The surface in question is a mostly helical stretch near the C-terminal end of a DUF4325 domain-containing protein from Campylobacterales. It mixes aliphatic and aromatic side chains with several lysines, an arginine and a few acids. The binder was an antibody Fv, and its VH and VL chains are each numbered sequentially here. Nothing was made or tested in a lab, so every structure and binding effect is a prediction.

Target sequence: MSVVRIKDFLESDFAGSRKVGEIVREDIQNKLSKRNNGVTLDFVGVNMITQSFGDEIIGIMTRVHGIAFIKHNIRLVNHNNDIKDILNYVVRYSKKHFNEDVA

Starting design: VH: QVQLQESGPGLVKPSETLSLTCTVSGGSSENPIDSWIRQPPGKGLEWIGYITPSGRTNYNPSLKSRVTISVDTAKNQFSLNLNSVTAADTAVYYCAREYFTGTSGGYYVFDSWVWGQGTPVTVSS VL: DIVMTQSPLSLPVTPGEPASMSCRSSQSLENIVGFNDLDWYLQKPGQSPQLLIYLASDRHSGVSDRFSGSGSGTNFTLKISRVEAEDVGVYYCMQDDDDTDTFGPGTKVDIK

This is the structural model for those sequences.
């Protein structure tokens, strides 16, 4: 199981940048392509994210691959309740918009 | 405030097609999910299916072979066709919209379903 | 397909007293974020269903704090701390975890 430590991409405890989110998503996708048994997203040291960051790291892939793929391949750990709320909005929107525009 | 109203015939003959339309008024919703739900007399709610603004559908597997849901975004309407009806299709039919209120950047605050009042449909000779 | 069950199917209640009902799913409703995709609806006599609780435990806007939801995985509970006459109706749980929506059979709440 590959691990992506979100904090490693940040200069603070706040993940607010869509550009950084794109970099994290590329790392996730790269790890998924390498004989992979799934990817764990580790939020240790992360206090808050924006919806745009959340969309980059999980929303886009949910819209491209569907919720079944995401449930099979992605695990989330150490995310606090504020991060859970944001990611839930992103995932819930994205699962109903599978194969629609990736905006 | 968003409002939904079902319309269509209240009586349909066996083997014919049940056709209903839902008209949406009273505001705009970003990327709505539009659904049909029915309730046979004295029984529980049964989800029929949904359609997205792009026309993507998903249907209850038990009804999928007979159901078509369509959208007309210009008229702000979506429709249900249920083919080859029998007495078992007698029910109150509800339309509903799940919508997300947009924020900056197109991301959403979660909202609830808005339901129509329901329209009774009887399948009888 | 996810099968939803509810118990009891009929729940006679006395105004002023608490009430409790349960919902079970054939599969876990926990999503990848750690919330449970389980909603509770009330259908009052002659009305359309209305949302009470979403994500198993969060009250919808305007819903009395007399209603509370709890549970996780496959087992969920709705409680009313003090039943009022206006609480009469059928309570449905609904799963929204997969790409389909499935209602439970309902718990009919009536005054004794």

Residues labelled VH or VL belong to the antibody, and all others to the target.

The first trial, VH p.Tyr107Lys in CDR-H3, was strongly favored by the calculation. The starting design had no reliable placement on the target, whereas this one settled with the new lysine just grazing Asp85. A positive charge may suit that acidic neighbor, though so faint a contact hardly explains the gain. This became the best design so far.

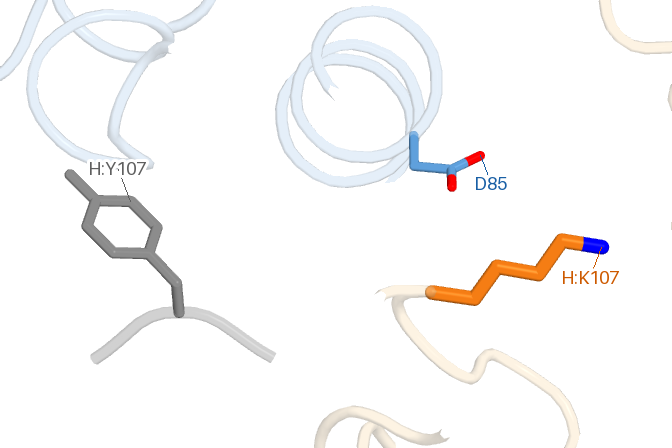
VH p.Tyr107Lys near Asp85, with the old binder overlaid on the new pose, the old side chain gray, the new one orange and target residues blue. Throughout, dashed lines are the polar contacts of just the one model drawn; some don't hold up in repeat predictions, and the text doesn't count them.

VL p.Val33Tyr, in CDR-L1, was predicted to be very harmful. The valine had nestled among Leu76, Lys84, Leu87 and Asn88 while its backbone hydrogen-bonded to His79. With tyrosine, the model could no longer place the antibody reliably, probably because the ring was too large for that niche.

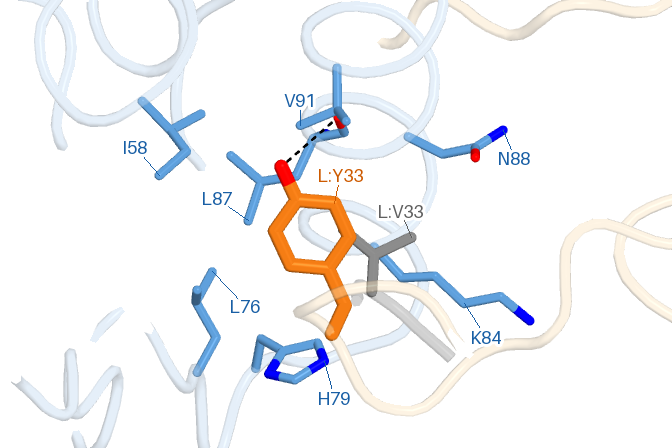
VL p.Val33Tyr with Leu76, His79, Lys84, Leu87 and Asn88.

The calculation disfavored VH p.Lys107His. Histidine made no lasting contact with the target, and elsewhere VH Thr52 and VH Arg56 left His97 while VH Phe110 left Tyr89. Near Asp85, a flexible, charged side chain seemed preferable to either ring tried.

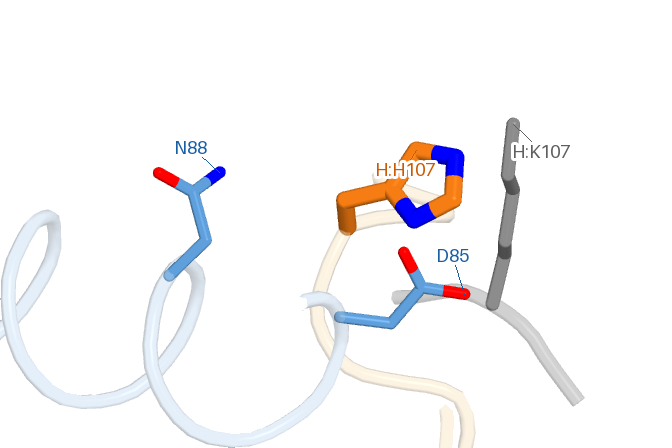
VH p.Lys107His with Asp85 and Asn88, the old binder overlaid on the new pose.

VL p.Gly34Asp, in CDR-L1, was predicted to be harmful. Glycine had skimmed Lys84, and aspartate only brushed Lys84 and His79, forming no salt bridge. Its neighbors VL Val33 and VL Phe35 lost their packing against Lys84 and Asp85, respectively, suggesting that the added side chain disturbed the loop.

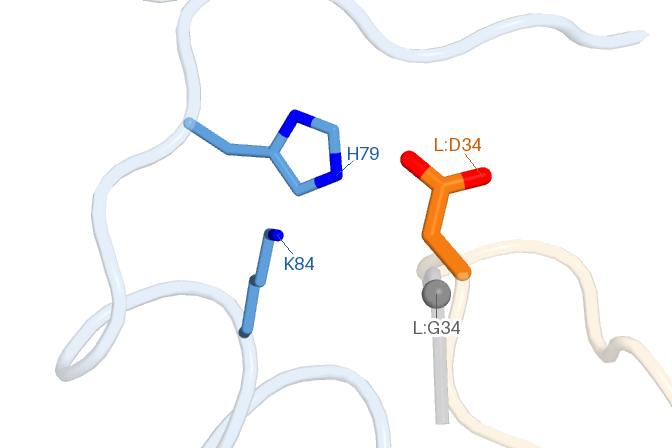
VL p.Gly34Asp beside His79 and Lys84.

In the same loop, VL p.Ile32Gln was heavily disfavored. Isoleucine had rested against Lys71 and Val91, and glutamine left the complex without a dependable pose. A polar amide is likely a poor match for this largely greasy patch.

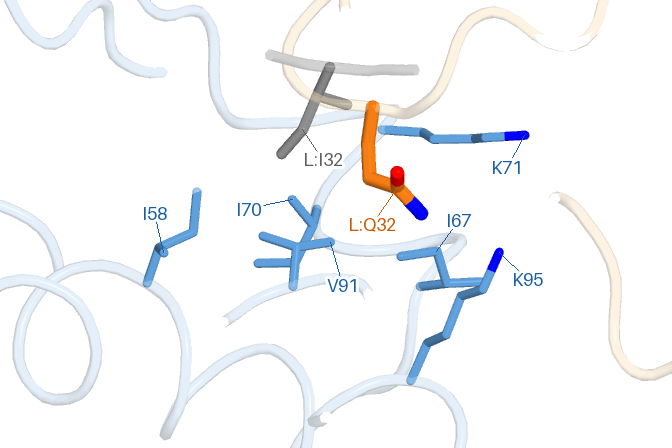
VL p.Ile32Gln with Ile67, Ile70, Lys71 and Val91.

VH p.Tyr108Phe, in CDR-H3, was predicted to be harmful. Both rings lay against Ile86 and Tyr89, so the contacts did not reveal why losing the hydroxyl mattered.

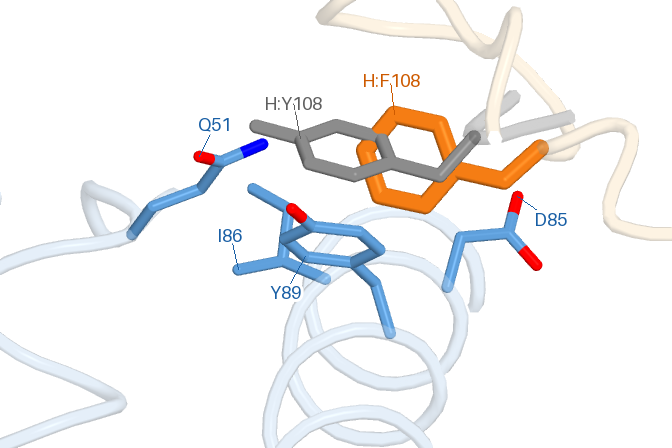
VH p.Tyr108Phe with Asp85, Ile86 and Tyr89.

The CDR-L2 swap VL p.Leu55Asn came out as harmless, with no real gain either. Leucine had only skirted Asn88, and asparagine lightly met Asn88 and Arg92. Elsewhere, VH Val109 replaced VH Phe110 against Tyr89, and VH Arg56 left His97. Such a peripheral position can probably take greasy or polar side chains. The leucine stayed.

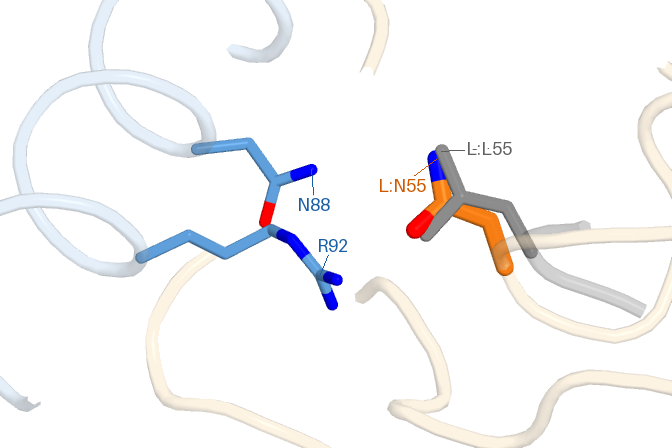
VL p.Leu55Asn near Asn88 and Arg92.

The calculation strongly favored VL p.Phe35Tyr, in CDR-L1. Tyrosine kept the phenylalanine's packing against Lys84, Asp85 and Asn88 and added a hydrogen bond to Asp85. Giving that carboxylate a partner without sacrificing the ring plausibly explains the gain, which came even though VH Phe110 slipped off Tyr89. The best design so far now carried VH Lys107 and VL Tyr35.

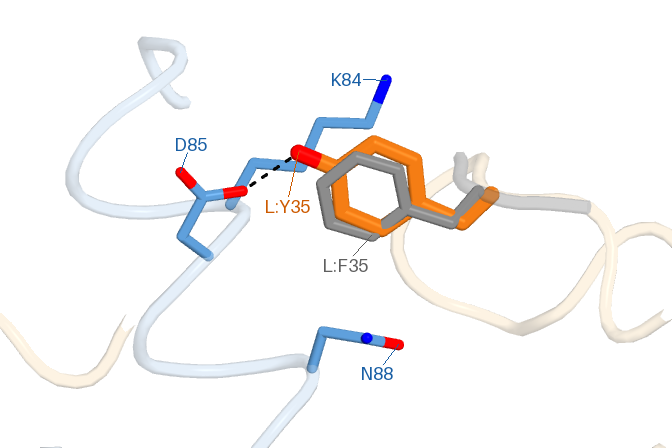
VL p.Phe35Tyr with Lys84, Asp85 and Asn88.

VH p.Asp111Gly, in CDR-H3, was predicted to make little difference. The aspartate's salt bridge to Arg92 disappeared, as did a hydrogen bond from VH Tyr50 to the Lys96 backbone. VH Phe110 moved against Arg92, perhaps compensating. The swap was not kept.

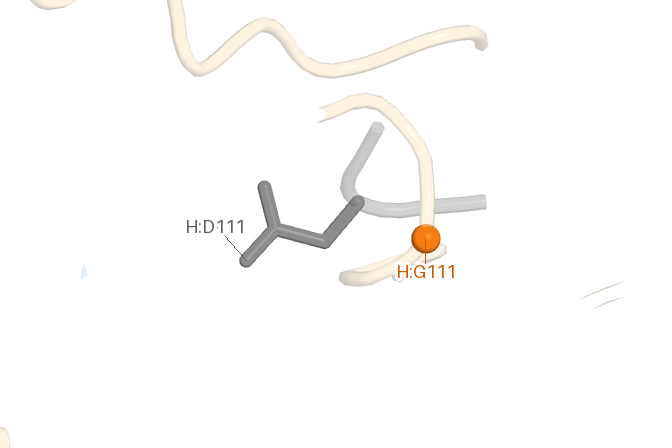
VH p.Asp111Gly, with the old binder overlaid on the new pose and no target residue near enough to draw.

In CDR-H1, VH p.Ile33Pro was disfavored by the calculation. Proline leaned on Lys96 as isoleucine had, but VH Asn31 lost Tyr93, VH Thr52 lost His97, and the salt bridge from VL Asp37 to Lys95 broke. Proline's constrained backbone may have shifted the fit well beyond its own position.

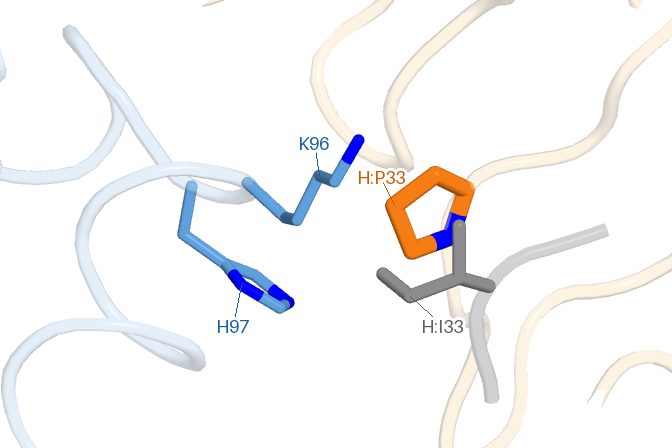
VH p.Ile33Pro beside Lys96 and His97.

VL p.Asp97Tyr, in CDR-L3, was predicted to be harmful. The backbone hydrogen bond to Lys95 survived, but a salt bridge to Lys71 gave way to a neutral hydrogen bond and packing. VL Ile32 also shifted from Ile74 and Leu76 toward Lys71. The charge pair, the isoleucine's seating or both were apparently worth more than the ring.

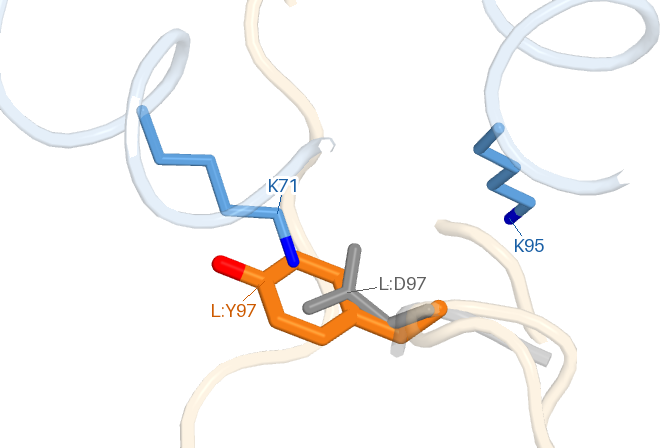
VL p.Asp97Tyr with Lys71 and Lys95.

The calculation disfavored VL p.Gly34Ala. Alanine grazed Lys84 just as glycine did, so the contacts offered no explanation. Since aspartate had also fared worse, the loop may need a backbone shape that glycine adopts most easily.

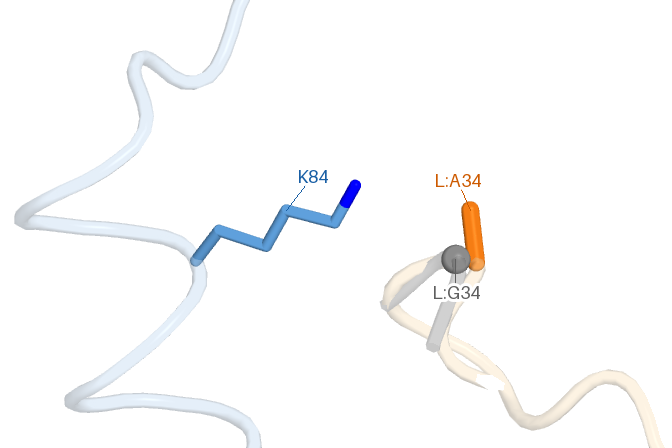
VL p.Gly34Ala beside Lys84.

VL p.Val33Tyr, tried again with VL Tyr35 now present, was predicted to be severely harmful. Valine's fit among Leu76, Lys84, Leu87 and Asn88 and its backbone bond to His79 again gave way to an uncertain pose. The nearby improvement evidently did not make room for a large ring.

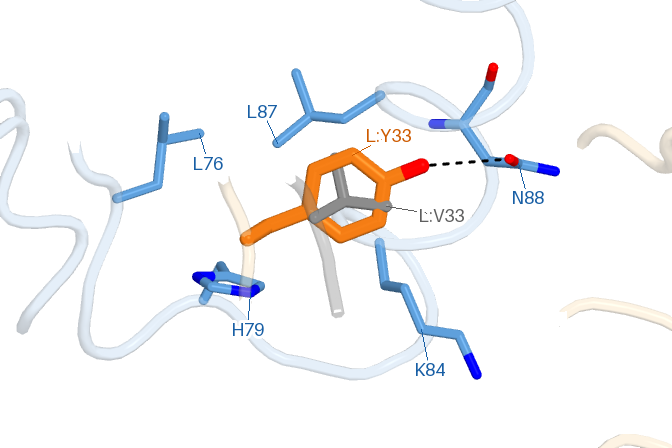
VL p.Val33Tyr with Leu76, His79, Lys84, Leu87 and Asn88.

VH p.Arg56Gly, in CDR-H2, was predicted to be helpful. Arginine had hydrogen-bonded to the backbone of Lys96 and Phe98 and lain against Phe98 and Glu100. Glycine instead bonded to Glu100 through its own backbone. VH Thr52 gained packing with Glu100 and VH Phe110 with Arg92, while VH Tyr50 lost its bond to Lys96. Removing the long side chain probably let Glu100 settle closer to the loop. The swap joined the best design so far.

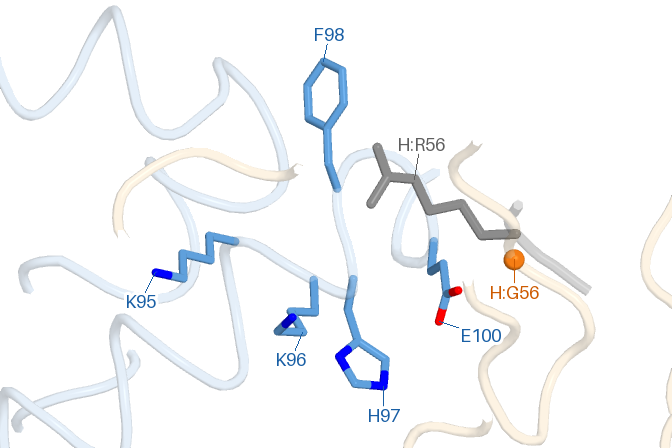
VH p.Arg56Gly with Lys96, His97, Phe98 and Glu100.

At the same position, VH p.Gly56Phe was disfavored. The ring reached His97 and Asn99, and VH Tyr50 regained its bond to Lys96. But Glu100 lost its hydrogen bonds to VH Thr52, VH Ser54 and VH Gly56, and ended up near the like-charged VL Asp99. As with arginine, bulk here seemed to keep Glu100 from its best position.

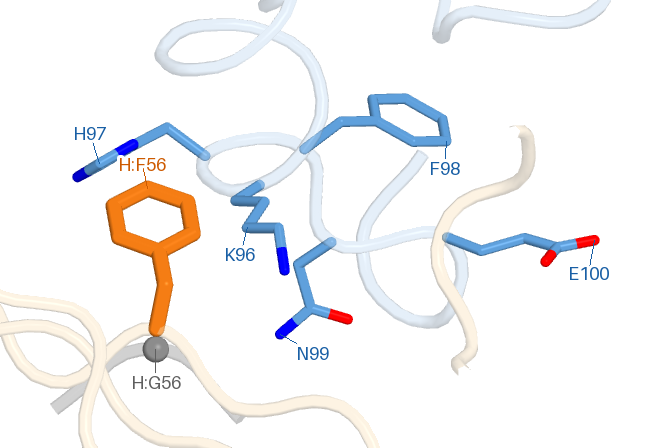
VH p.Gly56Phe with His97, Asn99 and Glu100.

The calculation strongly disfavored VH p.Thr52Tyr, also in CDR-H2. Threonine had touched His97 and both packed against and hydrogen-bonded to Glu100. Tyrosine lay against Lys96 and His97 and bonded to the backbone of Lys96 and Phe98, but neither it nor VH Gly56 held Glu100. The new contacts were apparently a poor trade for that grip.

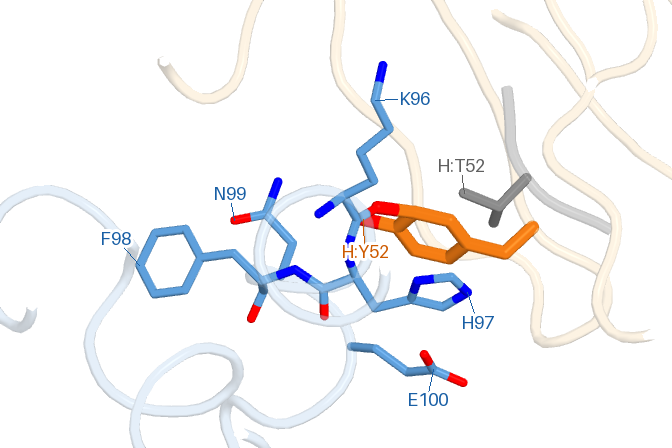
VH p.Thr52Tyr with Lys96, His97, Phe98 and Glu100.

VH p.Asn31Pro, in CDR-H1, was predicted to be harmless but no improvement. Asparagine's contact with Tyr93 vanished, while VH Glu98 gained a salt bridge to Lys96, possibly offsetting the loss. The asparagine was retained.

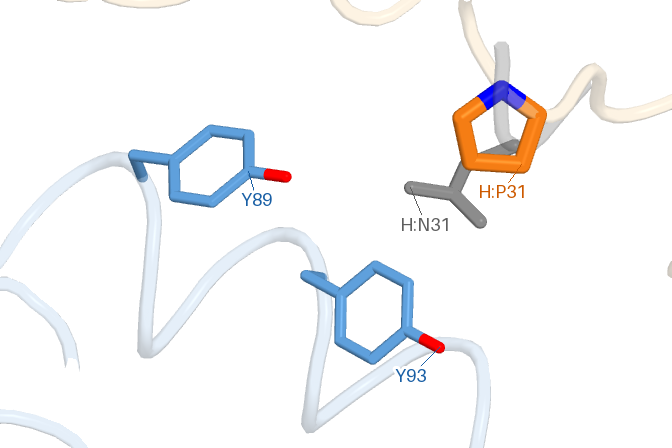
VH p.Asn31Pro near Tyr89 and Tyr93.

VH p.Asn31Trp was predicted to be very harmful. Tryptophan met Tyr93 as asparagine had, yet VH Gly56 lost its backbone bond to Glu100. Given that proline was tolerated, excess bulk nudging the neighboring loop is a likelier cause than the loss of asparagine.

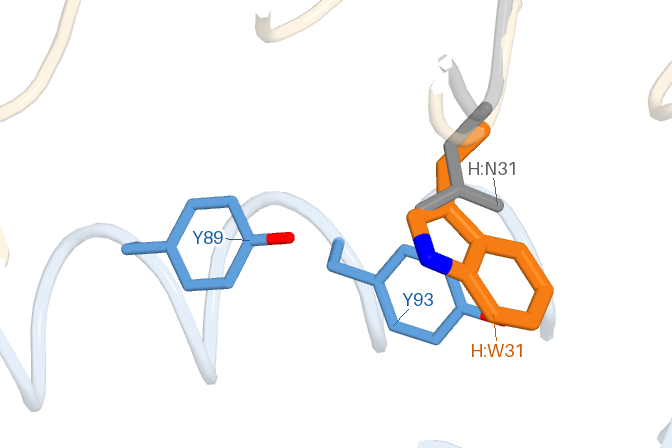
VH p.Asn31Trp near Tyr89 and Tyr93.

The best design overall combined VH p.Tyr107Lys, VL p.Phe35Tyr and VH p.Arg56Gly. The calculation favored it far above the starting design and placed it on the target with confidence.

Final design: VH: QVQLQESGPGLVKPSETLSLTCTVSGGSSENPIDSWIRQPPGKGLEWIGYITPSGGTNYNPSLKSRVTISVDTAKNQFSLNLNSVTAADTAVYYCAREYFTGTSGGKYVFDSWVWGQGTPVTVSS VL: DIVMTQSPLSLPVTPGEPASMSCRSSQSLENIVGYNDLDWYLQKPGQSPQLLIYLASDRHSGVSDRFSGSGSGTNFTLKISRVEAEDVGVYYCMQDDDDTDTFGPGTKVDIK

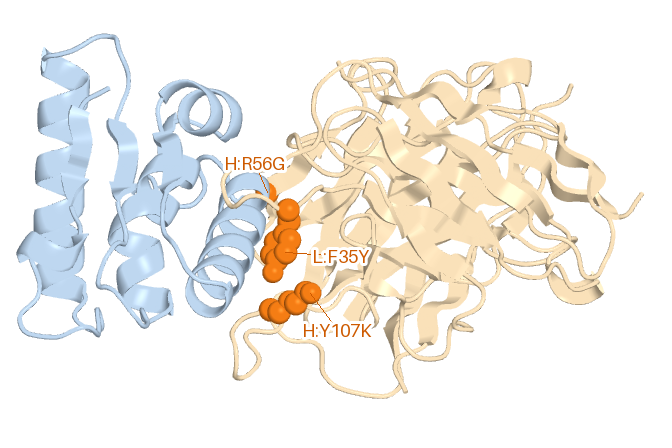
The whole final complex, with the target pale blue, the binder pale orange and the side chains that differ from the start as orange spheres.

For this target, the predictions favor a CDR-L1 with compact hydrophobic side chains. VL Ile32 sat against Ile70, Ile74, Leu76 and Val91, and VL Val33 against Lys84, Leu87 and Asn88. Glycine was preferred at VL 34, and at VL 35 a ring able to hydrogen-bond to Asp85.

The target's basic residues were met by acids: VL Asp97 at Lys71, VL Asp37 at Lys95, VL Asp96 at Arg92 and Lys96, VL Asp101 at Lys96, and VH Glu98 at Arg92. Of these, only VL Asp97 was varied, and it was preferred to tyrosine. In CDR-H3, the predictions favor tyrosine at VH 108, against Tyr89, and lysine at VH 107, although that lysine made no firm contact in the final model. In CDR-H2, they favor small residues that can hydrogen-bond to Glu100, namely VH Thr52, VH Ser54 and VH Gly56.

The calculations argue against bulky side chains at VL 33 and at VH 31, 52 and 56, a polar one at VL 32, and proline at VH 33. VL 55 and VH 111 each tolerated the one swap tried there.